Substitutions in an antibody Fv against a bacterial CdiA-CT RNase A domain

The target is a CdiA-CT RNase A domain-containing protein from Myxococcota, possibly just one domain of it: MTGLLHPQVTLAEPAVRLPPGTREAPDGSFVSGRGLRDSTDFIAKELGRRGIATQQIGPYRIRGTEITRFVSEQNTTPWLAIHVLRAGGKTLIFFVARPKA

The starting antibody Fv is: VH: EVQLVESGAEVKKPGASVKVSCKASGYTFSSHGIHWVRQAPGQRLEWMGWIGRIGSDTKYSQKFQDRVTITRDTSASTAYMELSSLRSEDTAIYYCARTEYAFSLSLFRVNSYYLDYWGQGTLVTVSS VL: QSALTQPASVSGSPGQSITISCTGTSSDVGGLKSVSWFQQHPGKAPKLMLYDVSKRPSGVSSRFSGSKSGNTASLTISGLQAEDEADYYCSSSGSDEPVVFGGGTKLTVL

Predicted starting complex, target first:
């Protein structure tokens, strides 16, 4: 890549970085190239770096799918939660939208 | 209020290209993806492609993948769709539409998504 | 890609209820997929009427309701009014494409 670019894969405000190499799918999920644990740790560290308070729930397993949820404790995040899960052989990161008024 | 305002109507000759713009307002542009959908006169809606929130990821309909390019410019809050090698069958109204996401109560199901706001449409006429 | 199957036209009288069907496969409508419905008046952009099978966006009348059974989703319009006369499209995600539309249904209010 020519030229110095510092694009971060970010979603909504406050911005949350995603693991490098993460790709977006049309359904709103992000596909991480890293394992589930590594991706979960990345998100936890990023939330800590940003000072975003969350309640971490999990990991737990439902129908063979392992998931960790980071539920926002702040009204200021545009998302209700971030889900990190393993499904279909992929590690997925989901930003759960807040319900409309 | 969320609005998507598309560029004006275009008249093109066969073999040319067209680039339609879709300027967004009323929301944080980078928080939502954009789909492009066309509708030939008297015909059904036809999906062409999508660009993700940050612009590094796209997906195109197999029918159009050789001729369509979708881009976005976050600093201008604008998405673009370019269709090349135009032919008379490409005469249609071209719409941009925003992807919204809803939380599903399904177990591990990813957010559901839907096209909540649409541009007014851009008529592209291809004639000799 | 194959369009979802809708009847070409349906009609009803003011005050009646009508139902428009949208039939796909287990890979789209029949799965745990979101099904949307759009209303389109002549010369206008489509307007989202329902998402997630049965949810209404703000500002959409409760006369519009939706359901799904097997591989078929349904849009029901109760208390039919003249302004409901329009084309109606369903959509779902397909196995290969994230958005697959139905062929459309022209609703006539007699």
């Amino acid at each position: 890549m020519t030229g110095l670019l510092h694009p971060q894969v970010t979603l909504a405000e406050p911005a949350v970085r995603l693991p490098p190499g993460t790709r977006e799918a049309p359904d709103g999920s992000f596909v991480s190239g890293r394992g589930l644990r590594d991706s979960t740790d990345f998100i936890a560290k990023e939330l800590g770096r940003r000072g975003i308070a969350t309640q971490q729930i999990g990991p737990y397993r439902i129908r063979g799918t392992e998931i960790t949820r980071f539920v926002s404790e702040q009204n200021t995040t545009p998302w209700l939660a971030i889900h990190v899960l393993r499904a279909g052989g992929k590690t997925l990161i989901f930003f759960v939208a807040r319900p409309k008024a | 209020e969320v609005q998507l305002v598309e560029s004006g109507a275009e008249v093109k000759k066969p073999g040319a290209s067209v680039k339609v713009s879709c300027k967004a307002s009323g929301y944080t542009f980078s928080s939502h993806g954009i789909h492009w959908v066309r509708q030939a006169p008297g015909q059904r809606l036809e999906w062409m492609g999508w660009i993700g929130r940050i612009g590094s990821d796209t997906k195109y309909s197999q029918k159009f993948q050789d001729r369509v390019t979708i881009t976005r410019d976050t600093s201008a809050s604008t998405a673009y769709m370019e269709l090349s090698s135009l032919r008379s069958e490409d005469t249609a109204i071209y719409y941009c539409a925003r992807t919204e996401y809803a939380f599903s109560l399904s177990l591990f199901r990813v957010n559901s998504y839907y096209l909540d706001y649409w541009g007014q449409g851009t008529l592209v006429t291809v004639s000799s | 890609q194959s369009a979802l199957t809708q009847p070409a036209s349906v009609s009803g009288s003011p005050g009646q209820s009508i139902t428009i069907s949208c039939t796909g496969t287990s890979s789209d409508v029949g799965g745990l997929k979101s099904v949307s419905w759009f209303q389109q008046h002549p010369g206008k952009a489509p307007k989202l009427m329902l998402y997630d099978v049965s949810k209404r966006p703000s500002g959409v009348s409760s006369r519009f309701s939706g359901s799904k059974s097997g591989n078929t989703a349904s849009l029901t319009i109760s208390g039919l009014q003249a302004e409901d006369e329009a084309d109606y499209y369903c959509s779902s995600s397909g196995s290969d494409e994230p958005v697959v539309f139905g062929g459309g249904t022209k609703l006539t209010v007699l």

At the site, CDR-H2 lies against target residues Arg23 to Pro26, while CDR-H3 reaches Asp27, Gly28 and the strand residues His83, Phe94 and Val96. Antibody residues are prefixed H: or L:, target residues have no prefix, and numbering is sequential along each chain. All structures and outcomes here are computed, with no experimental check. Each candidate is built on and compared with the incumbent, the best design so far.

The first candidate, H:Tyr101Lys with H:Tyr113Ala, ranks far lower. H:Tyr101 rests against Asp27 and Gly28, whereas lysine finds no stable partner despite the nearby acid. Alanine at H:113 still touches Asp27, but the pose shifts. This surface may suit broad rings better than a flexible charge or a methyl group.

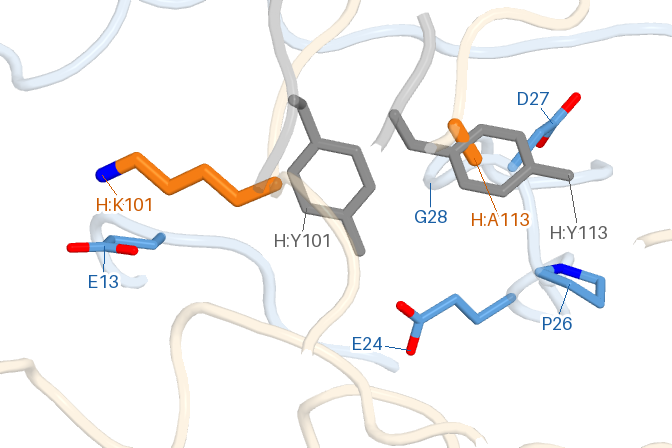
H:Tyr101Lys and H:Tyr113Ala near Pro26, Asp27 and Gly28, with old side chains gray, new ones orange and target residues blue. Only one of the repeated predictions is pictured each time, with dashes for its possible hydrogen bonds; the description keeps to bonds found in a majority of the models.

With H:Asp57Ser and H:Tyr113Gln, predicted affinity is much lower. Serine keeps the hydrogen bond to the Glu24 backbone but cannot replace the aspartate's salt bridge with Arg23. Glutamine contacts Pro26 and Asp27, and in the shifted pose L:Asp96 pairs with Arg23, apparently without making up the loss.

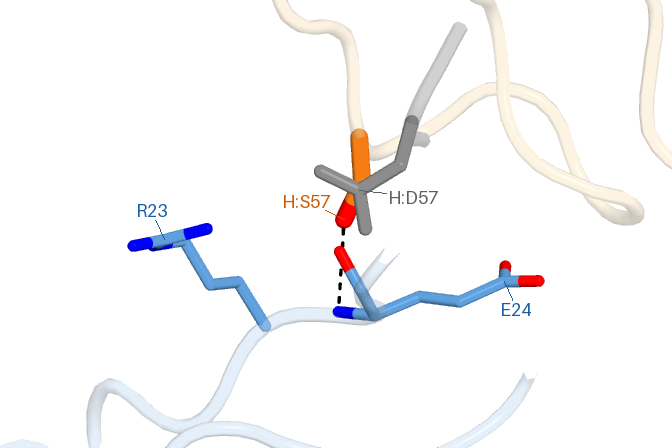
H:Asp57Ser beside Arg23 and Glu24.

H:Gly52Thr plus H:Val110Tyr is computed to be strongly unfavorable. Both larger residues gain contact, threonine with Glu24 and tyrosine with Leu85 as well as Phe94. However, the binder moves and H:Asp57 loses its packing on Arg23 and Glu24, so the added bulk may displace existing interactions.

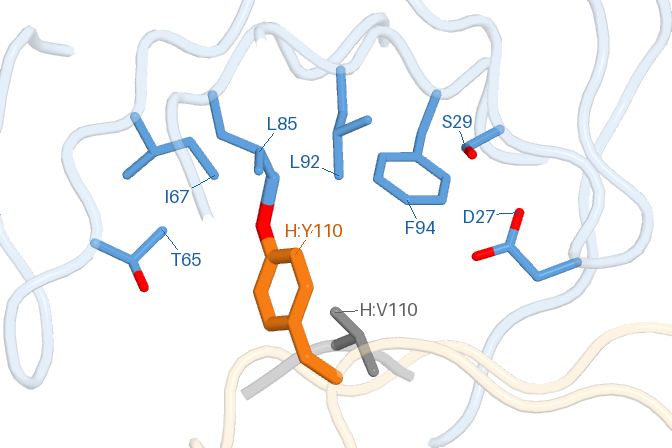
H:Val110Tyr near Leu85 and Phe94.

H:Phe108Ser and H:Arg109Ser leave the ranking about the same. The phenylalanine only grazes Thr65 and Leu85, and neither the arginine nor the serines hold a steady contact, so there seems little to lose in this pose. The starting design remains the incumbent.

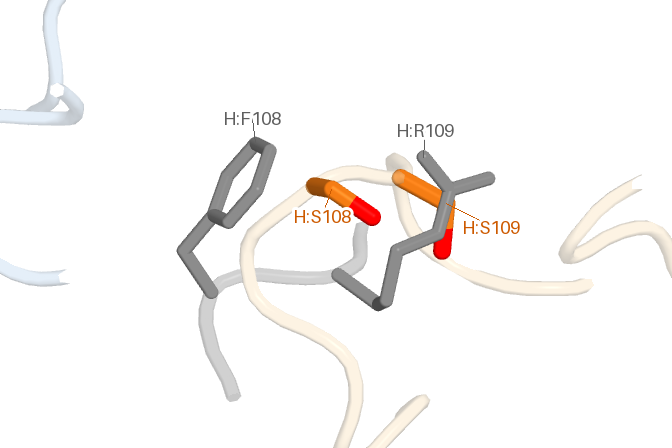
H:Phe108Ser and H:Arg109Ser, with the old binder laid onto the new pose and no target residue close enough to draw.

The candidate with H:His32Arg and H:Gly55Ser ranks higher and becomes the incumbent. Neither original residue has a steady contact. Arginine now brushes Thr10, and serine hydrogen-bonds to Glu24 through both backbone and side chain. As the pose shifts, H:Ser30 bonds to Glu13, and H:Arg53 gives up its Glu24 salt bridge while gaining a bond to the Ala12 backbone. The new polar contacts plausibly help, though neither substitution is tested alone.

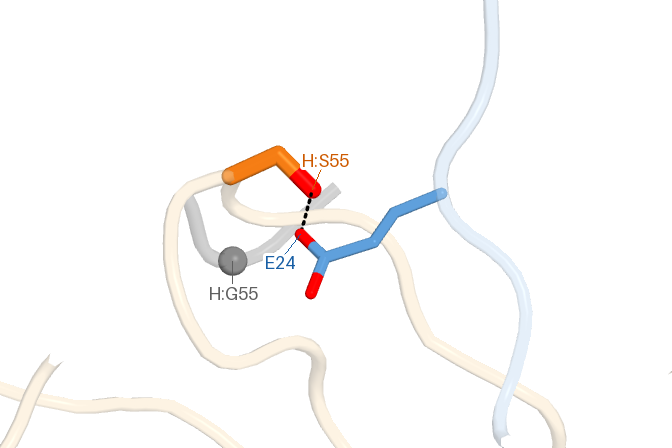
H:Gly55Ser next to Glu24.

H:Ser31Leu with H:Arg53Glu ranks far lower, and no reliable pose emerges. H:Ser31 only skims Thr10 and Leu11, but H:Arg53 engages Leu11, Ala12 and Glu24. Placing a negative charge near Glu13 and Glu24 is a likely problem, although the new contacts cannot be read.

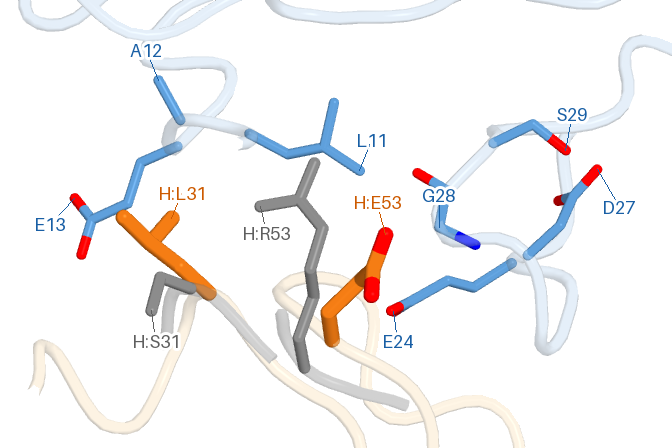
H:Arg53Glu and H:Ser31Leu laid onto the earlier design's pose, near Leu11, Ala12, Glu13 and Glu24.

Predicted affinity is also much lower for H:Arg53Thr with H:Tyr101Phe. Threonine bonds to Glu24 but lacks arginine's reach to Leu11 and Ala12. Phenylalanine stays on Asp27 and Gly28 while losing Leu11 in a shifted pose. Both replacements of H:Arg53 are consistent with a preference for a long, positive side chain there.

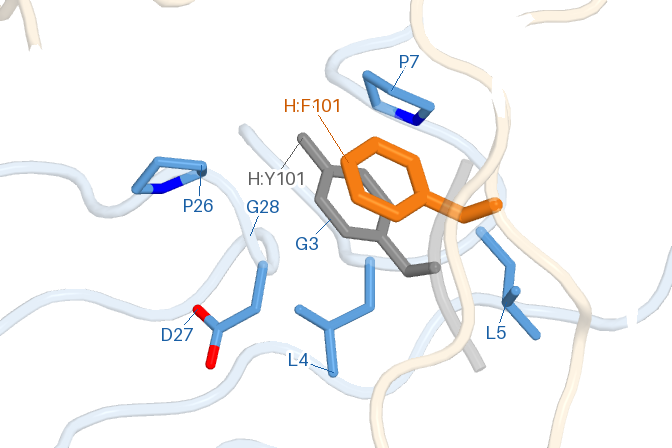
H:Tyr101Phe near Pro26, Asp27 and Gly28.

H:Arg32Ser together with H:Val110Leu is computed to be very unfavorable. Serine loses the light touch on Thr10, and leucine keeps Phe94 but not valine's contact with Leu11. The binder shifts and the bond from H:Ser30 to Glu13 disappears. As with tyrosine earlier, a larger residue at H:110 may fit poorly.

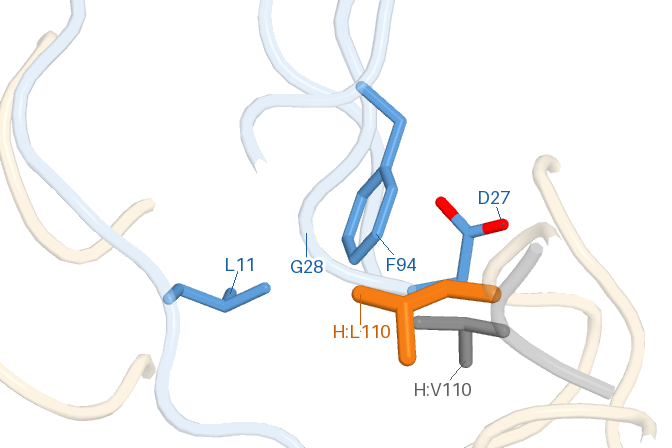
H:Val110Leu near Leu11 and Phe94.

For H:Phe103Tyr with H:Ser112Tyr, predicted affinity is higher, making this the new incumbent. H:Phe103 packs against Val9, Leu11 and Val96. Tyrosine covers Leu11, His83, Phe94 and Val96, hydrogen-bonds to His83 and pairs its backbone with that of Val9. A ring with a polar tip seems well matched to a hydrophobic patch containing a histidine. H:Tyr112 packs against and bonds to Gln8, where serine had no steady contact. In the adjusted pose, H:Arg32 bonds to Thr10 and the Leu11 backbone, and H:Arg53 regains its salt bridge.

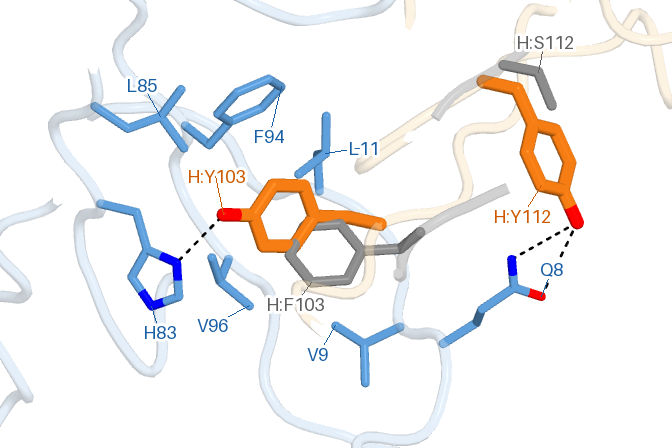
H:Phe103Tyr and H:Ser112Tyr among Gln8, Val9, Leu11, His83, Phe94 and Val96.

Combining the reversion H:Tyr103Phe with H:Ser106Asp gives a much lower rank. Phenylalanine only packs on Val9, losing the His83 bond and the backbone pairing. Aspartate gives up serine's bond to the His6 backbone and merely brushes His6, Ile62 and Arg63. The pose moves, undoing the H:Arg32 bonds and the H:Arg53 salt bridge. The missing hydroxyl is a plausible cause, but it is not isolated.

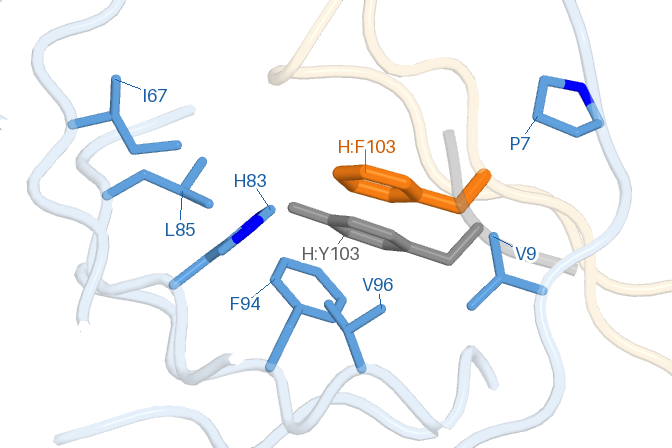
H:Tyr103Phe near Val9, His83, Phe94 and Val96.

H:Arg32Tyr plus H:Tyr112Pro is computed to be strongly unfavorable. Tyrosine at H:32 loses arginine's bonds to Thr10 and Leu11 and only grazes Lys100, while proline lets go of Gln8. H:Glu100 and H:Tyr101 also lose their bonds to Thr10, suggesting that the hold on this whole target loop loosens.

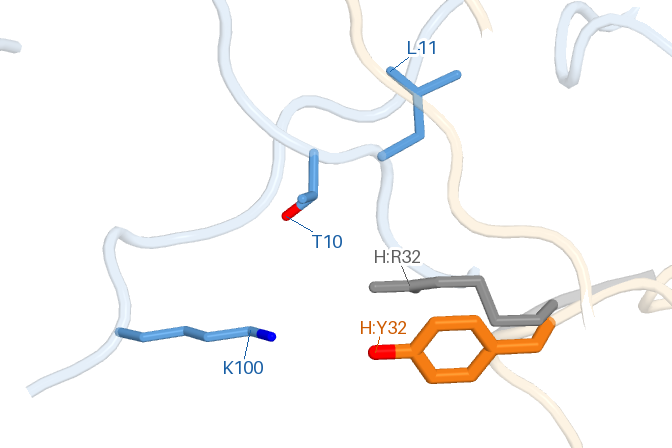
H:Arg32Tyr near Thr10, Leu11 and Lys100.

With H:Ile54Tyr and H:Ser106Asp, predicted affinity is essentially unchanged, and the incumbent stays. Tyrosine keeps isoleucine's packing on Pro14 and Phe30 and adds bonds to Val16 and Glu24. Aspartate trades serine's His6 bond for a salt bridge with Arg63. Lost CDR-H3 contacts with Gln8, Thr10 and Phe94 may offset these gains. Aspartate at H:106 can thus be accommodated, which points toward H:Tyr103Phe as the cause of the earlier drop.

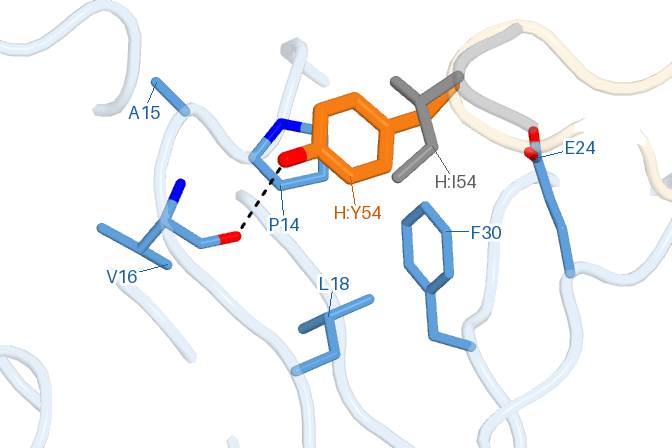
H:Ile54Tyr near Pro14, Val16, Glu24 and Phe30.

H:Ser106Asp paired with H:Asn111Asp ranks higher and takes over as incumbent. Where serine bonded to the His6 backbone, H:Asp106 bonds to His6, packs against His6 and Pro7, and bonds to Arg63 through its own backbone. H:111 leaves Asp27 and Phe94 to hydrogen-bond with Gln8, perhaps steered away from Asp27 by its new charge. H:Leu105 also pairs its backbone with Pro7, extending the backbone contact along this loop. Given its differing results, H:Asp106 appears to depend on the accompanying substitution.

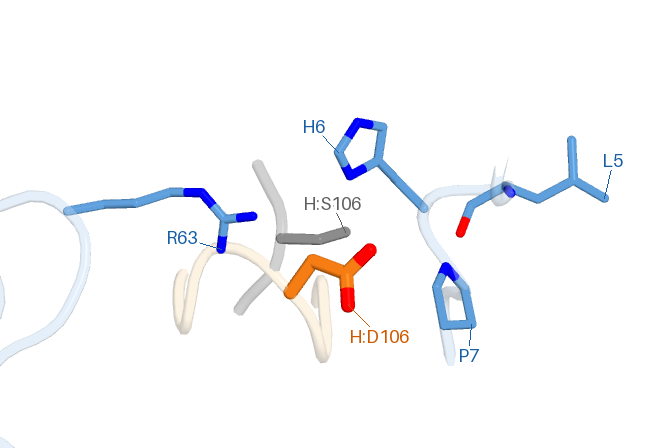
H:Ser106Asp near His6, Pro7 and Arg63.

Predicted affinity falls sharply with H:Ser30Tyr and H:Asp57Met. Tyrosine touches Glu13 without serine's hydrogen bond, and methionine lies on Arg23 and Glu24 without aspartate's bond to the Glu24 backbone. Both replace a polar interaction with simple packing, which seems a poor trade on this charged surface, even with the repulsion between H:Asp57 and Glu24 removed.

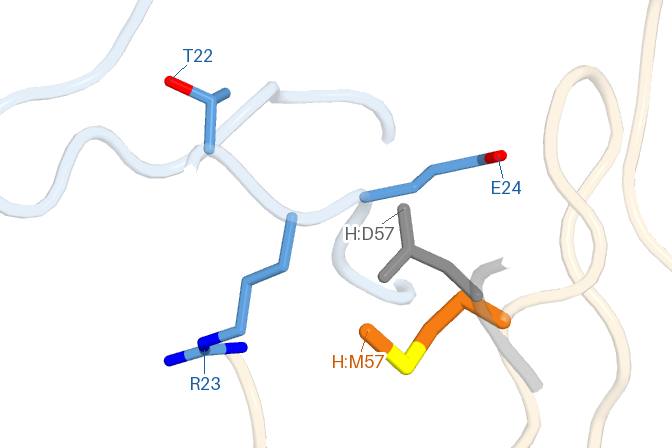
H:Asp57Met beside Thr22, Arg23 and Glu24.

H:Asp57Ser with H:Leu107Ile ranks far lower. Serine keeps the Glu24 backbone bond but loses Arg23, and isoleucine loses leucine's faint contact with Arg63. Further away, the H:Arg32 bond to Thr10 and the H:Leu105 pairing with Pro7 disappear. The small local changes do not fully explain so large a drop.

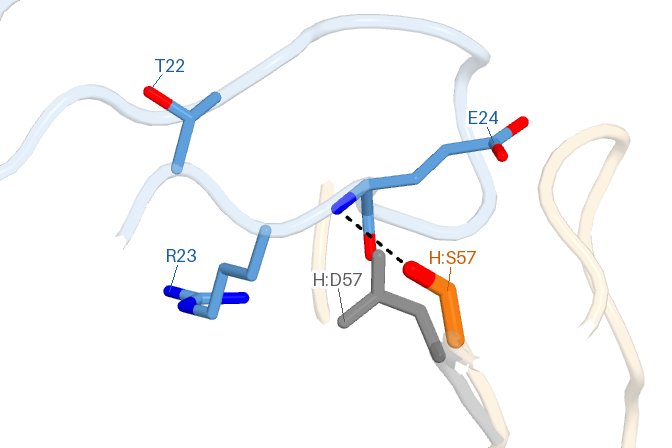
H:Asp57Ser next to Thr22, Arg23 and Glu24.

The best design overall carries H:His32Arg, H:Gly55Ser, H:Phe103Tyr, H:Ser106Asp, H:Asn111Asp and H:Ser112Tyr. It ranks far higher than the start and has a confidently predicted interface: VH: EVQLVESGAEVKKPGASVKVSCKASGYTFSSRGIHWVRQAPGQRLEWMGWIGRISSDTKYSQKFQDRVTITRDTSASTAYMELSSLRSEDTAIYYCARTEYAYSLDLFRVDYYYLDYWGQGTLVTVSS VL: QSALTQPASVSGSPGQSITISCTGTSSDVGGLKSVSWFQQHPGKAPKLMLYDVSKRPSGVSSRFSGSKSGNTASLTISGLQAEDEADYYCSSSGSDEPVVFGGGTKLTVL

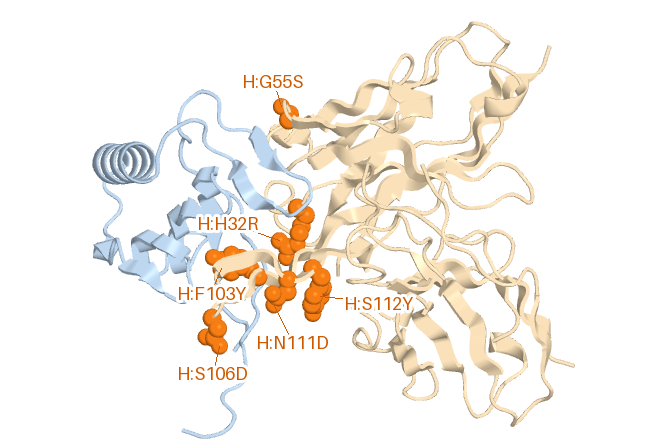
The whole final complex, with the target pale blue, the binder pale orange and side chains that differ from the start as orange spheres.

So what does this target want? Substitutions came in pairs, so preferences at single positions are inferences. The predictions favor hydrogen bonds along the loop from His6 to Glu13, with backbone pairing from H:103 and H:105, arginine at H:32, a small hydroxyl at H:30, and tyrosine at H:112 facing Gln8. Aspartates at H:106 and H:111 are favored as a pair. The hydrophobic patch around His83 suits tyrosine at H:103, with a compact valine at H:110 against Phe94.

Around Arg23 to Gly28, the predictions favor a long positive side chain at H:53, aspartate at H:57, and tyrosines at H:101 and H:113, with H:Trp50 packing alongside throughout the best design's Glu24 to Pro26 stretch. They argue against shortening H:Arg53 or reversing its charge, neutralizing H:Asp57, enlarging H:Val110, and giving up the hydrogen bonds of H:Arg32 or H:Tyr103. Extra contact at one position is no guarantee of higher predicted affinity when contacts elsewhere are lost.